# Substitutions in a minibinder against a bacterial 14.7 kDa ribonuclease H-like protein

The target was a bacterial 14.7 kDa ribonuclease H-like protein.

Target sequence: MTEKKQNKAASQPGLFDTGNTPLKSSGLKSSGPKGYSTMYCDGACSGNPGDSGIGVSINLSDEDAVALNKDKSYAISEYIGIATNNIAEYSALIRGLEKAMSLGIKRIKVFLDSELVVKQLKGVYKVKHKNLIPLWQQAKGLLENFDSCKVAHVPRDLNAEADSLARKGVKKGRQR

Starting binder: QSPREARRVGRELSRQLLAGARAGLKPRPAVVLARLRAWKAMSSRAPRAMRRLVRRLRRVGNEPARALIRYTIEVIAE

Co-folded model of the target and the binder:
């Protein structure tokens, strides 16, 4: 009697669309919290220092995609040359913020798996390394260009898409 | 506020999300996020269970599952 599994998605009609894909927003301010597009970023190095790449995954909210007339998702996978891990992490963040700004995103949530970088951006840790100070300053300035920006740490295993994009960036740089 | 109820709510929501993803249905982001947030508010243990949900969704591997993964990670990180 539990056999016929009535675990059909239809018993929860609010969680999934059931057949239509109308993409049009009528511009109404739907109630509820939202309006944030999201960005995940990561840097990867083959050695420290070593061949380095960056990965960025941007996903627009439904509201932003309609209002800005943009696609729902964007990915960046780029080689950035020889760098350290922390330089690659900041480079991914900067490139992602620049892309988000070019798309017209005004409210963004940014996720990184580097606790160090997140704490430096929040002012909890002081940035002392000479090579990181300019990147930290640039990232801080970019964050100020958004109407609202939230930066948060995610565990590394939850940042897999950005990590995969960053590793692909390393591969694009092949030694030759 | 009841740990047992939070686990029951989380198991049911996880089951629904996995079933819908396996069926190839497109998630409604605002509804999914609201349900995940309500679950998180019931128990400090919810993020651990949500990480298990992410692993299960990875095995489904389709576009609905990838979207649900992103929404779940967003809630974990809040």
């Amino acid at each position: 009697m539990t056999e016929k599994k009535q675990n059909k998605a239809a018993s929860q009609p609010g969680l999934f669309d059931t057949g239509n894909t109308p993409l049009k927003s009528s511009g109404l301010k739907s109630s509820g919290p939202k309006g944030y597009s999201t960005m995940y970023c990561d840097g990867a190095c083959s050695g420290n220092p070593g061949d380095s790449g960056i990965g960025v995954s941007i996903n627009l909210s439904d509201e932003d995609a309609v209002a800005l007339n943009k696609d729902k998702s964007y990915a960046i996978s780029e080689y950035i040359g020889i760098a350290t891990n922390n330089i690659a992490e900041y480079s991914a963040l900067i490139r992602g913020l620049e892309k988000a700004m070019s798309l017209g995103i005004k409210r963004i949530k940014v996720f990184l798996d580097s606790e160090l970088v997140v704490k430096q951006l929040k002012g909890v840790y002081k940035v002392k390394h000479k090579n990181l100070i300019p990147l930290w300053q640039q990232a801080k300035g970019l964050l100020e260009n958004f109407d609202s920006c939230k930066v948060a740490h995610v565990p590394r295993d939850l940042n897999a898409e950005a990590d995969s994009l960053a590793r692909k960036g390393v591969k694009k740089g092949r030694q030759r | 506020q009841s740990p047992r109820e939070a686990r029951r709510v989380g198991r049911e929501l996880s089951r629904q999300l996995l079933a819908g993803a396996r069926a190839g249905l497109k998630p409604r982001p605002a509804v999914v996020l609201a349900r995940l947030r309500a679950w998180k508010a019931m128990s400090s243990r919810a993020p651990r269970a949500m990480r298990r949900l992410v692993r299960r969704l990875r095995r489904v591997g389709n576009e609905p599952a990838r979207a649900l993964i992103r929404y779940t990670i967003e809630v974990i990180a809040e």

All structures and binding outcomes here came from computation, and none was measured.

## Step 1: V31A and I73V

The takeaway for V31A with I73V was that predicted binding held steady. Binder A31 still met target L15, while binder V73 kept target Y40 and L158 and added V154. However, binder L13 and L17 lost touch with target L15, so gains and losses may have cancelled. The starting design remained the template, the best design so far and the base for the next step.

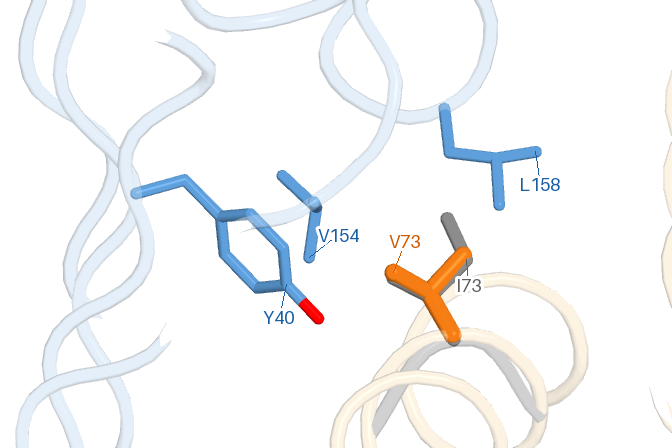
I73V with target Y40, V154 and L158, showing the old side chain in gray, the new one in orange and target residues in blue. Only one of the repeated predictions is pictured each time, with dashes for its possible hydrogen bonds; the text counts only contacts that most of the models share.

## Step 2: P29K and V31L

The binder was changed by P29K and V31L, and predicted binding was impaired. Binder P29 had grazed target D62, and binder V31 had rested against target L15. The variant could not be placed reliably and was dropped. Leucine may have crowded target L15, though its effect was not separated from the lysine's.

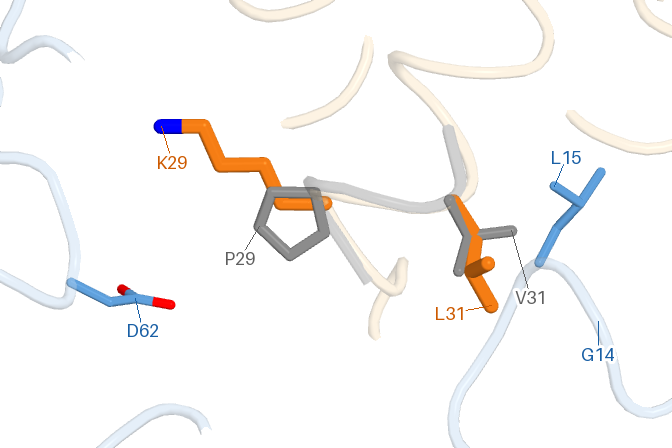
V31L and P29K with target G14, L15 and D62.

## Step 3: A21F and I76V

For the A21F and I76V variant, predicted affinity declined sharply. Binder A21 had lain at the edge of target F16, and binder I76 against target L158. No dependable complex emerged, and the template stayed. A bulky ring beside target F16, or thinner hydrophobic cover for L158, could have been responsible.

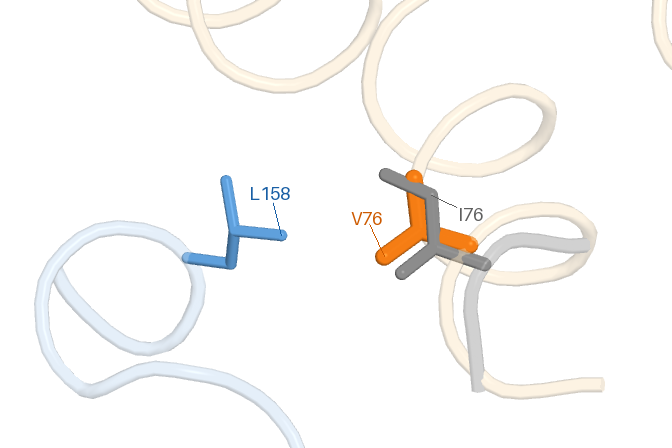
I76V with target L158.

## Step 4: R37L and E74I

The verdict on R37L with E74I was that modelled binding deteriorated. Binder R37 had sat near the like-charged target K109, while binder E74 had formed a salt bridge with that lysine and leaned on target F111. The variant's placement was uncertain, and it was set aside. Losing the salt bridge may have outweighed any relief from repulsion.

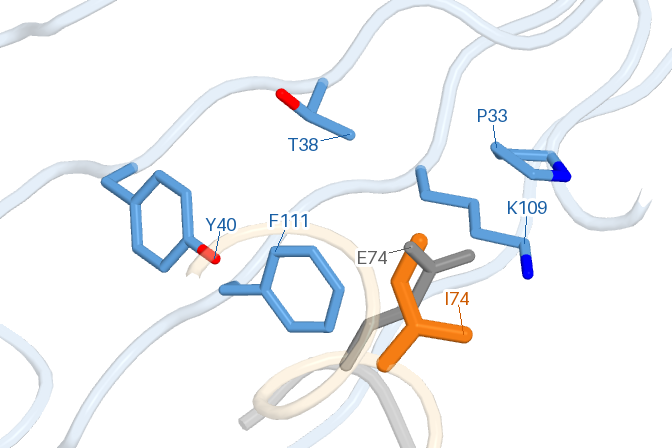
E74I with target P33, T38, Y40, K109 and F111.

## Step 5: R15K and A77M

The binder received R15K and A77M, and weaker predicted binding followed. Neither residue at binder position 15 engaged the target consistently. Binder M77 kept alanine's contact with target F111 and also reached V154 and P155. The added contacts did not explain the decline, and neither substitution was kept.

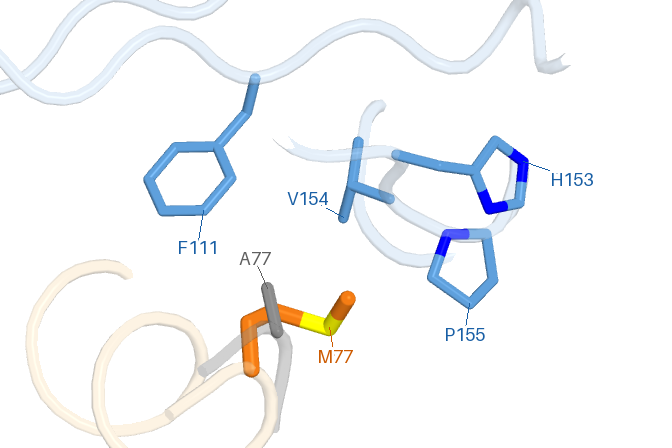
A77M with target F111, H153, V154 and P155.

## Step 6: P29T and I76L

For the P29T and I76L variant, computed affinity fell. Binder T29, like the proline, only brushed target D62. Binder L76 lost the contact that isoleucine had made with target L158, suggesting that side-chain shape mattered even at equal size. The template was unchanged.

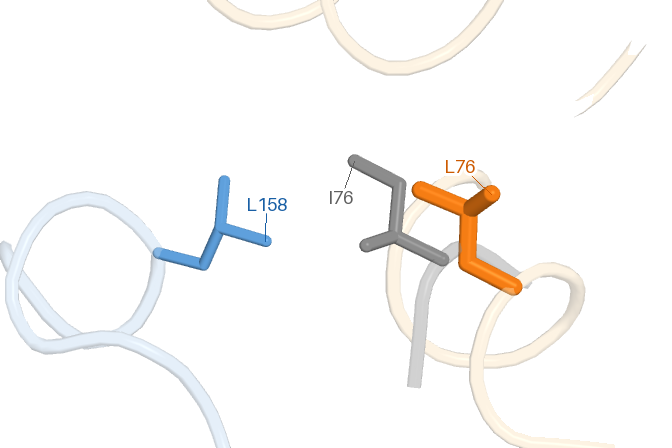
I76L with target L158.

## Step 7: R28A and E74K

The result for R28A with E74K was that predicted binding deteriorated severely. Binder R28 had lain along target L15, F16 and D17, with a backbone hydrogen bond to L15 and a salt bridge to D17. The variant had no trustworthy placement and was discarded. Alanine presumably gave up the side-chain contacts, while binder K74 would have faced target K109 with a like charge.

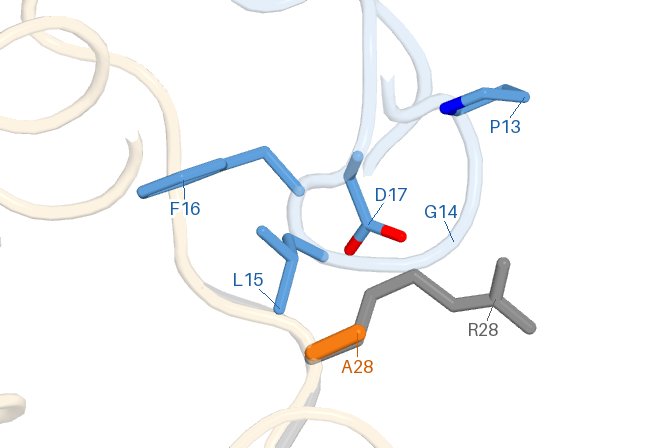
R28A, laid onto the template's pose, with target P13, G14, L15, F16 and D17.

## Step 8: M50F and E74S

M50F and E74S were introduced, and modelled binding was impaired. Binder position 50 had no lasting contact before or after. Binder S74 hydrogen-bonded to target K109 but lacked glutamate's salt bridge and its contact with target F111, probably a poor exchange. Binder R35, R51 and I76 also lost contact with target Q12, P155 and L158, respectively. The template stood.

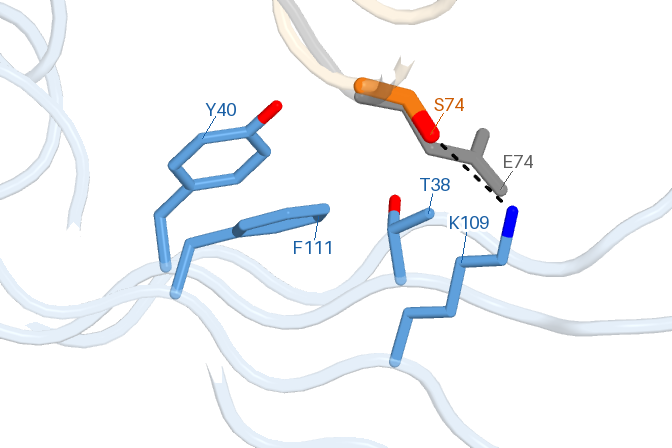
E74S with target T38, Y40, K109 and F111.

## Step 9: L13Y and E74Q

For the L13Y and E74Q variant, expected affinity dropped steeply. Its position on the target was unresolved, and it was not kept. Tyrosine may have been too large where binder L13 had met target L15. Glutamine preserved the approximate shape of binder E74 but not the charge that had paired with target K109.

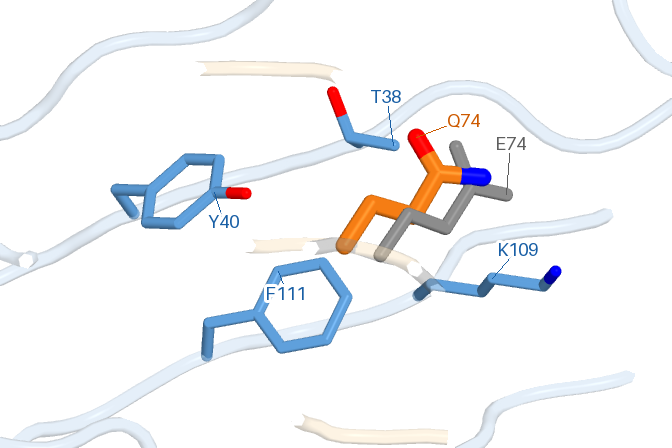
E74Q with target T38, Y40, K109 and F111.

## Step 10: L17Y and G20A

The takeaway for L17Y with G20A was that computed binding deteriorated greatly. Binder L17 had nestled against target L15 and F16, and binder G20 had skimmed F16. Both substitutions added bulk and may have left these target residues too little room, but no reliable complex was available to check this. The template was retained.

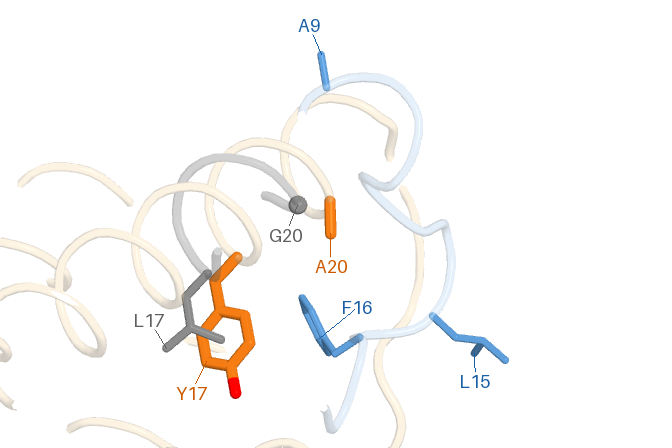
L17Y and G20A with target A9, L15 and F16.

## Step 11: L25I and A77V

The binder was changed by L25I and A77V, and predicted binding was enhanced. Binder I25 kept target F16 and added T18, while binder V77 kept target F111 and added V154. Methionine had also reached V154, so valine's compact shape may have suited the site better, although neither substitution was tested alone. This variant became the template.

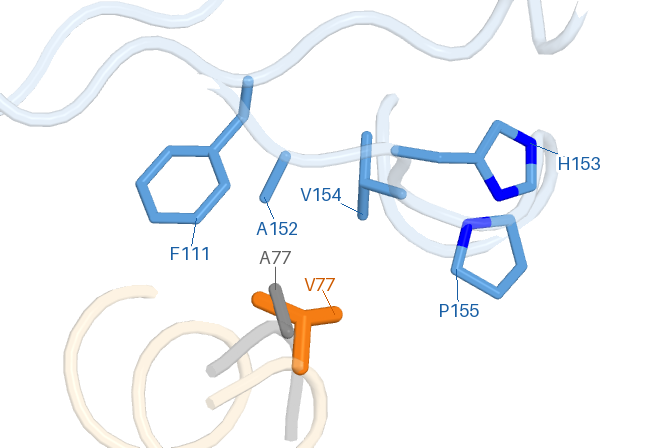
A77V with target F111, A152, H153, V154 and P155.

## Step 12: V31A and I73V

For V31A and I73V on the new template, predicted affinity improved. Binder V31 had touched target P13 and L15, and alanine kept only L15. Binder V73 retained target Y40 and L158. Binder L13 and L17 again lost target L15, but binder R51 now reached target L158, and the backbone of binder R70 hydrogen-bonded to target Y40.

The smaller side chains may have let the binder settle closer. Since this pair had been neutral in step 1, its benefit appeared to depend on binder I25, V77 or both. Both substitutions were carried forward.

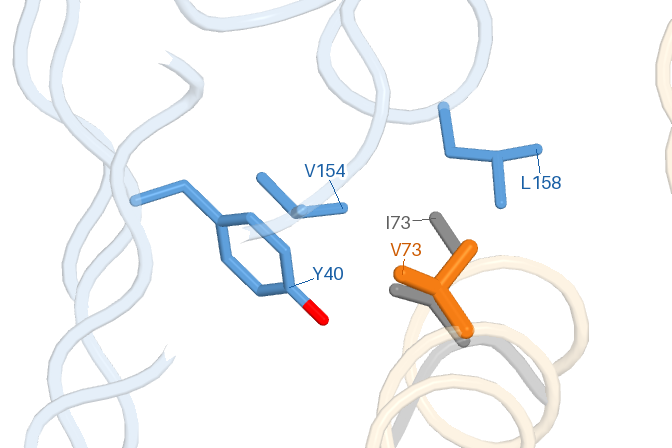
I73V with target Y40, V154 and L158.

## Step 13: Q16R and R58Q

The verdict on Q16R with R58Q was that modelled binding deteriorated sharply. Binder Q16 had rested on target L15, and binder R58 had hydrogen-bonded to the backbone of target D157. The variant yielded no credible arrangement and was dropped. A charge beside the leucine may have been unfavorable, or the shorter glutamine may have missed the backbone.

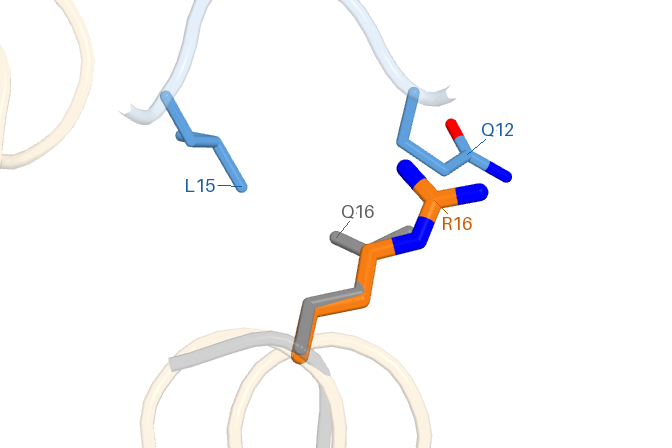
Q16R, laid onto the template's pose, with target Q12 and L15.

## Step 14: A31G and I76L

The binder received A31G and I76L, and a loss in predicted binding followed. Binder A31 had sat against target L15, whereas glycine only grazed P13, G14 and L15. Binder position 76 loosened its contact with target L158, and binder R51 lost target P155 and L158. Binder L13 and L17 regained target L15, and binder R28 reached target G14, apparently without making up the difference. Glycine may also have destabilized the binder's second helix. Neither substitution was kept.

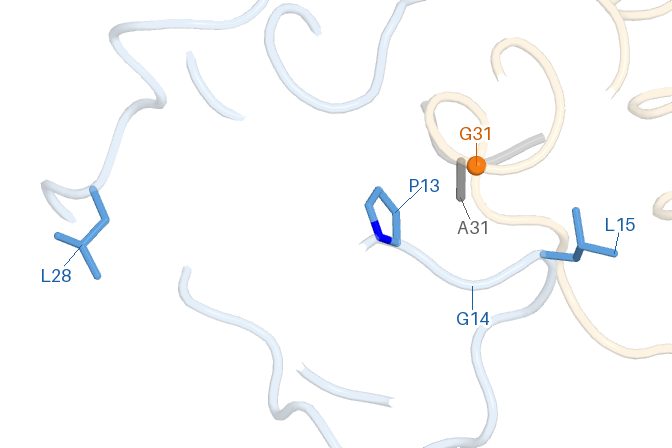
A31G with target P13, G14, L15 and L28.

## Step 15: K26R and P29S

For the K26R and P29S variant, predicted affinity improved. Like the lysine, binder R26 shared a backbone hydrogen bond with target D17 and lay near the like-charged K72, but it also leaned on D17 and formed salt bridges with D17 and D62. Where proline had only brushed target D62, binder S29 hydrogen-bonded to it through both backbone and side chain. Serine offers a hydroxyl and a backbone NH, both absent from proline.

The backbone of binder E74 gained a hydrogen bond to target Y40, while binder R51 and V54 lost target P155 and L158, respectively. The new polar contacts probably outweighed those losses, and the variant became the template.

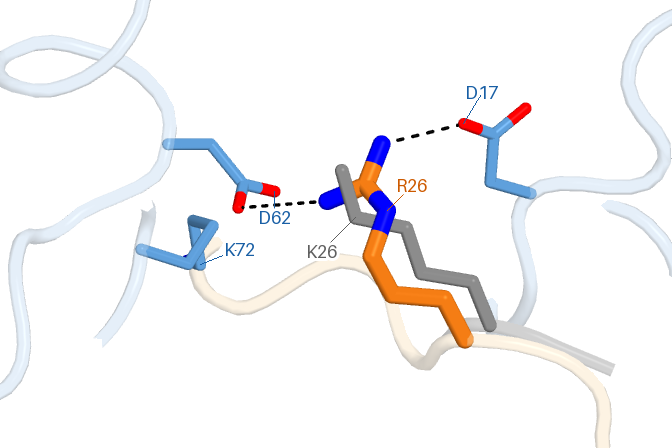
K26R with target D17, D62 and K72.

## The final design

The best design came from step 15 and carried L25I, K26R, P29S, V31A, I73V and A77V. It was predicted to bind far better than the starting binder, with a confidently modelled interface.

Final sequence: QSPREARRVGRELSRQLLAGARAGIRPRSAAVLARLRAWKAMSSRAPRAMRRLVRRLRRVGNEPARALIRYTVEVIVE

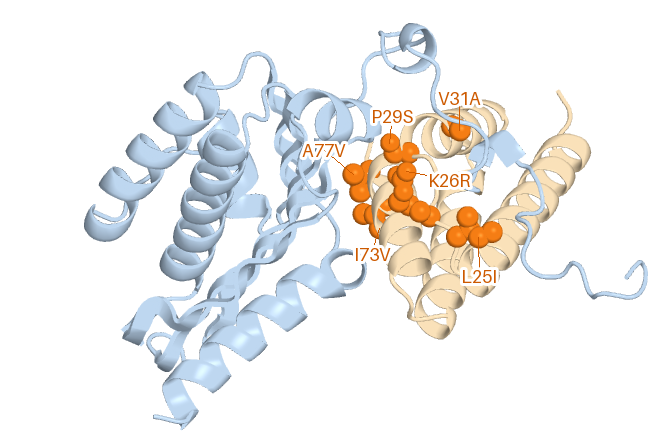
The whole final complex, with the target in pale blue, the binder in pale orange and side chains that differ from the start as orange spheres.

## What the predictions favored

Around target L15, F16 and D17, the predictions favored modest hydrophobic side chains at binder L17, I25, A31 and V32, with backbone pairing and salt bridges from binder R26 and R28. Target D62 was best served by binder R26 together with a small hydrogen-bonding serine at position 29.

On the binder's fourth helix, they favored β-branched V73, I76 and V77 against target Y40, F111, V154 and L158, and glutamate at position 74 opposite target K109. Binder R51, R58 and R70 supplied polar contacts to target D157, N59 and E161.

Substitutions always came in pairs, so the warnings for single positions remained inferences. Predicted binding fell in every variant that replaced binder E74 or I76, removed R28 or R58, or enlarged positions 13, 16, 17, 20 or 21. It also fell with leucine or glycine at position 31 and with methionine at 77. Overall, the predictions favored closely fitting side chains and matched charges over added hydrophobic bulk.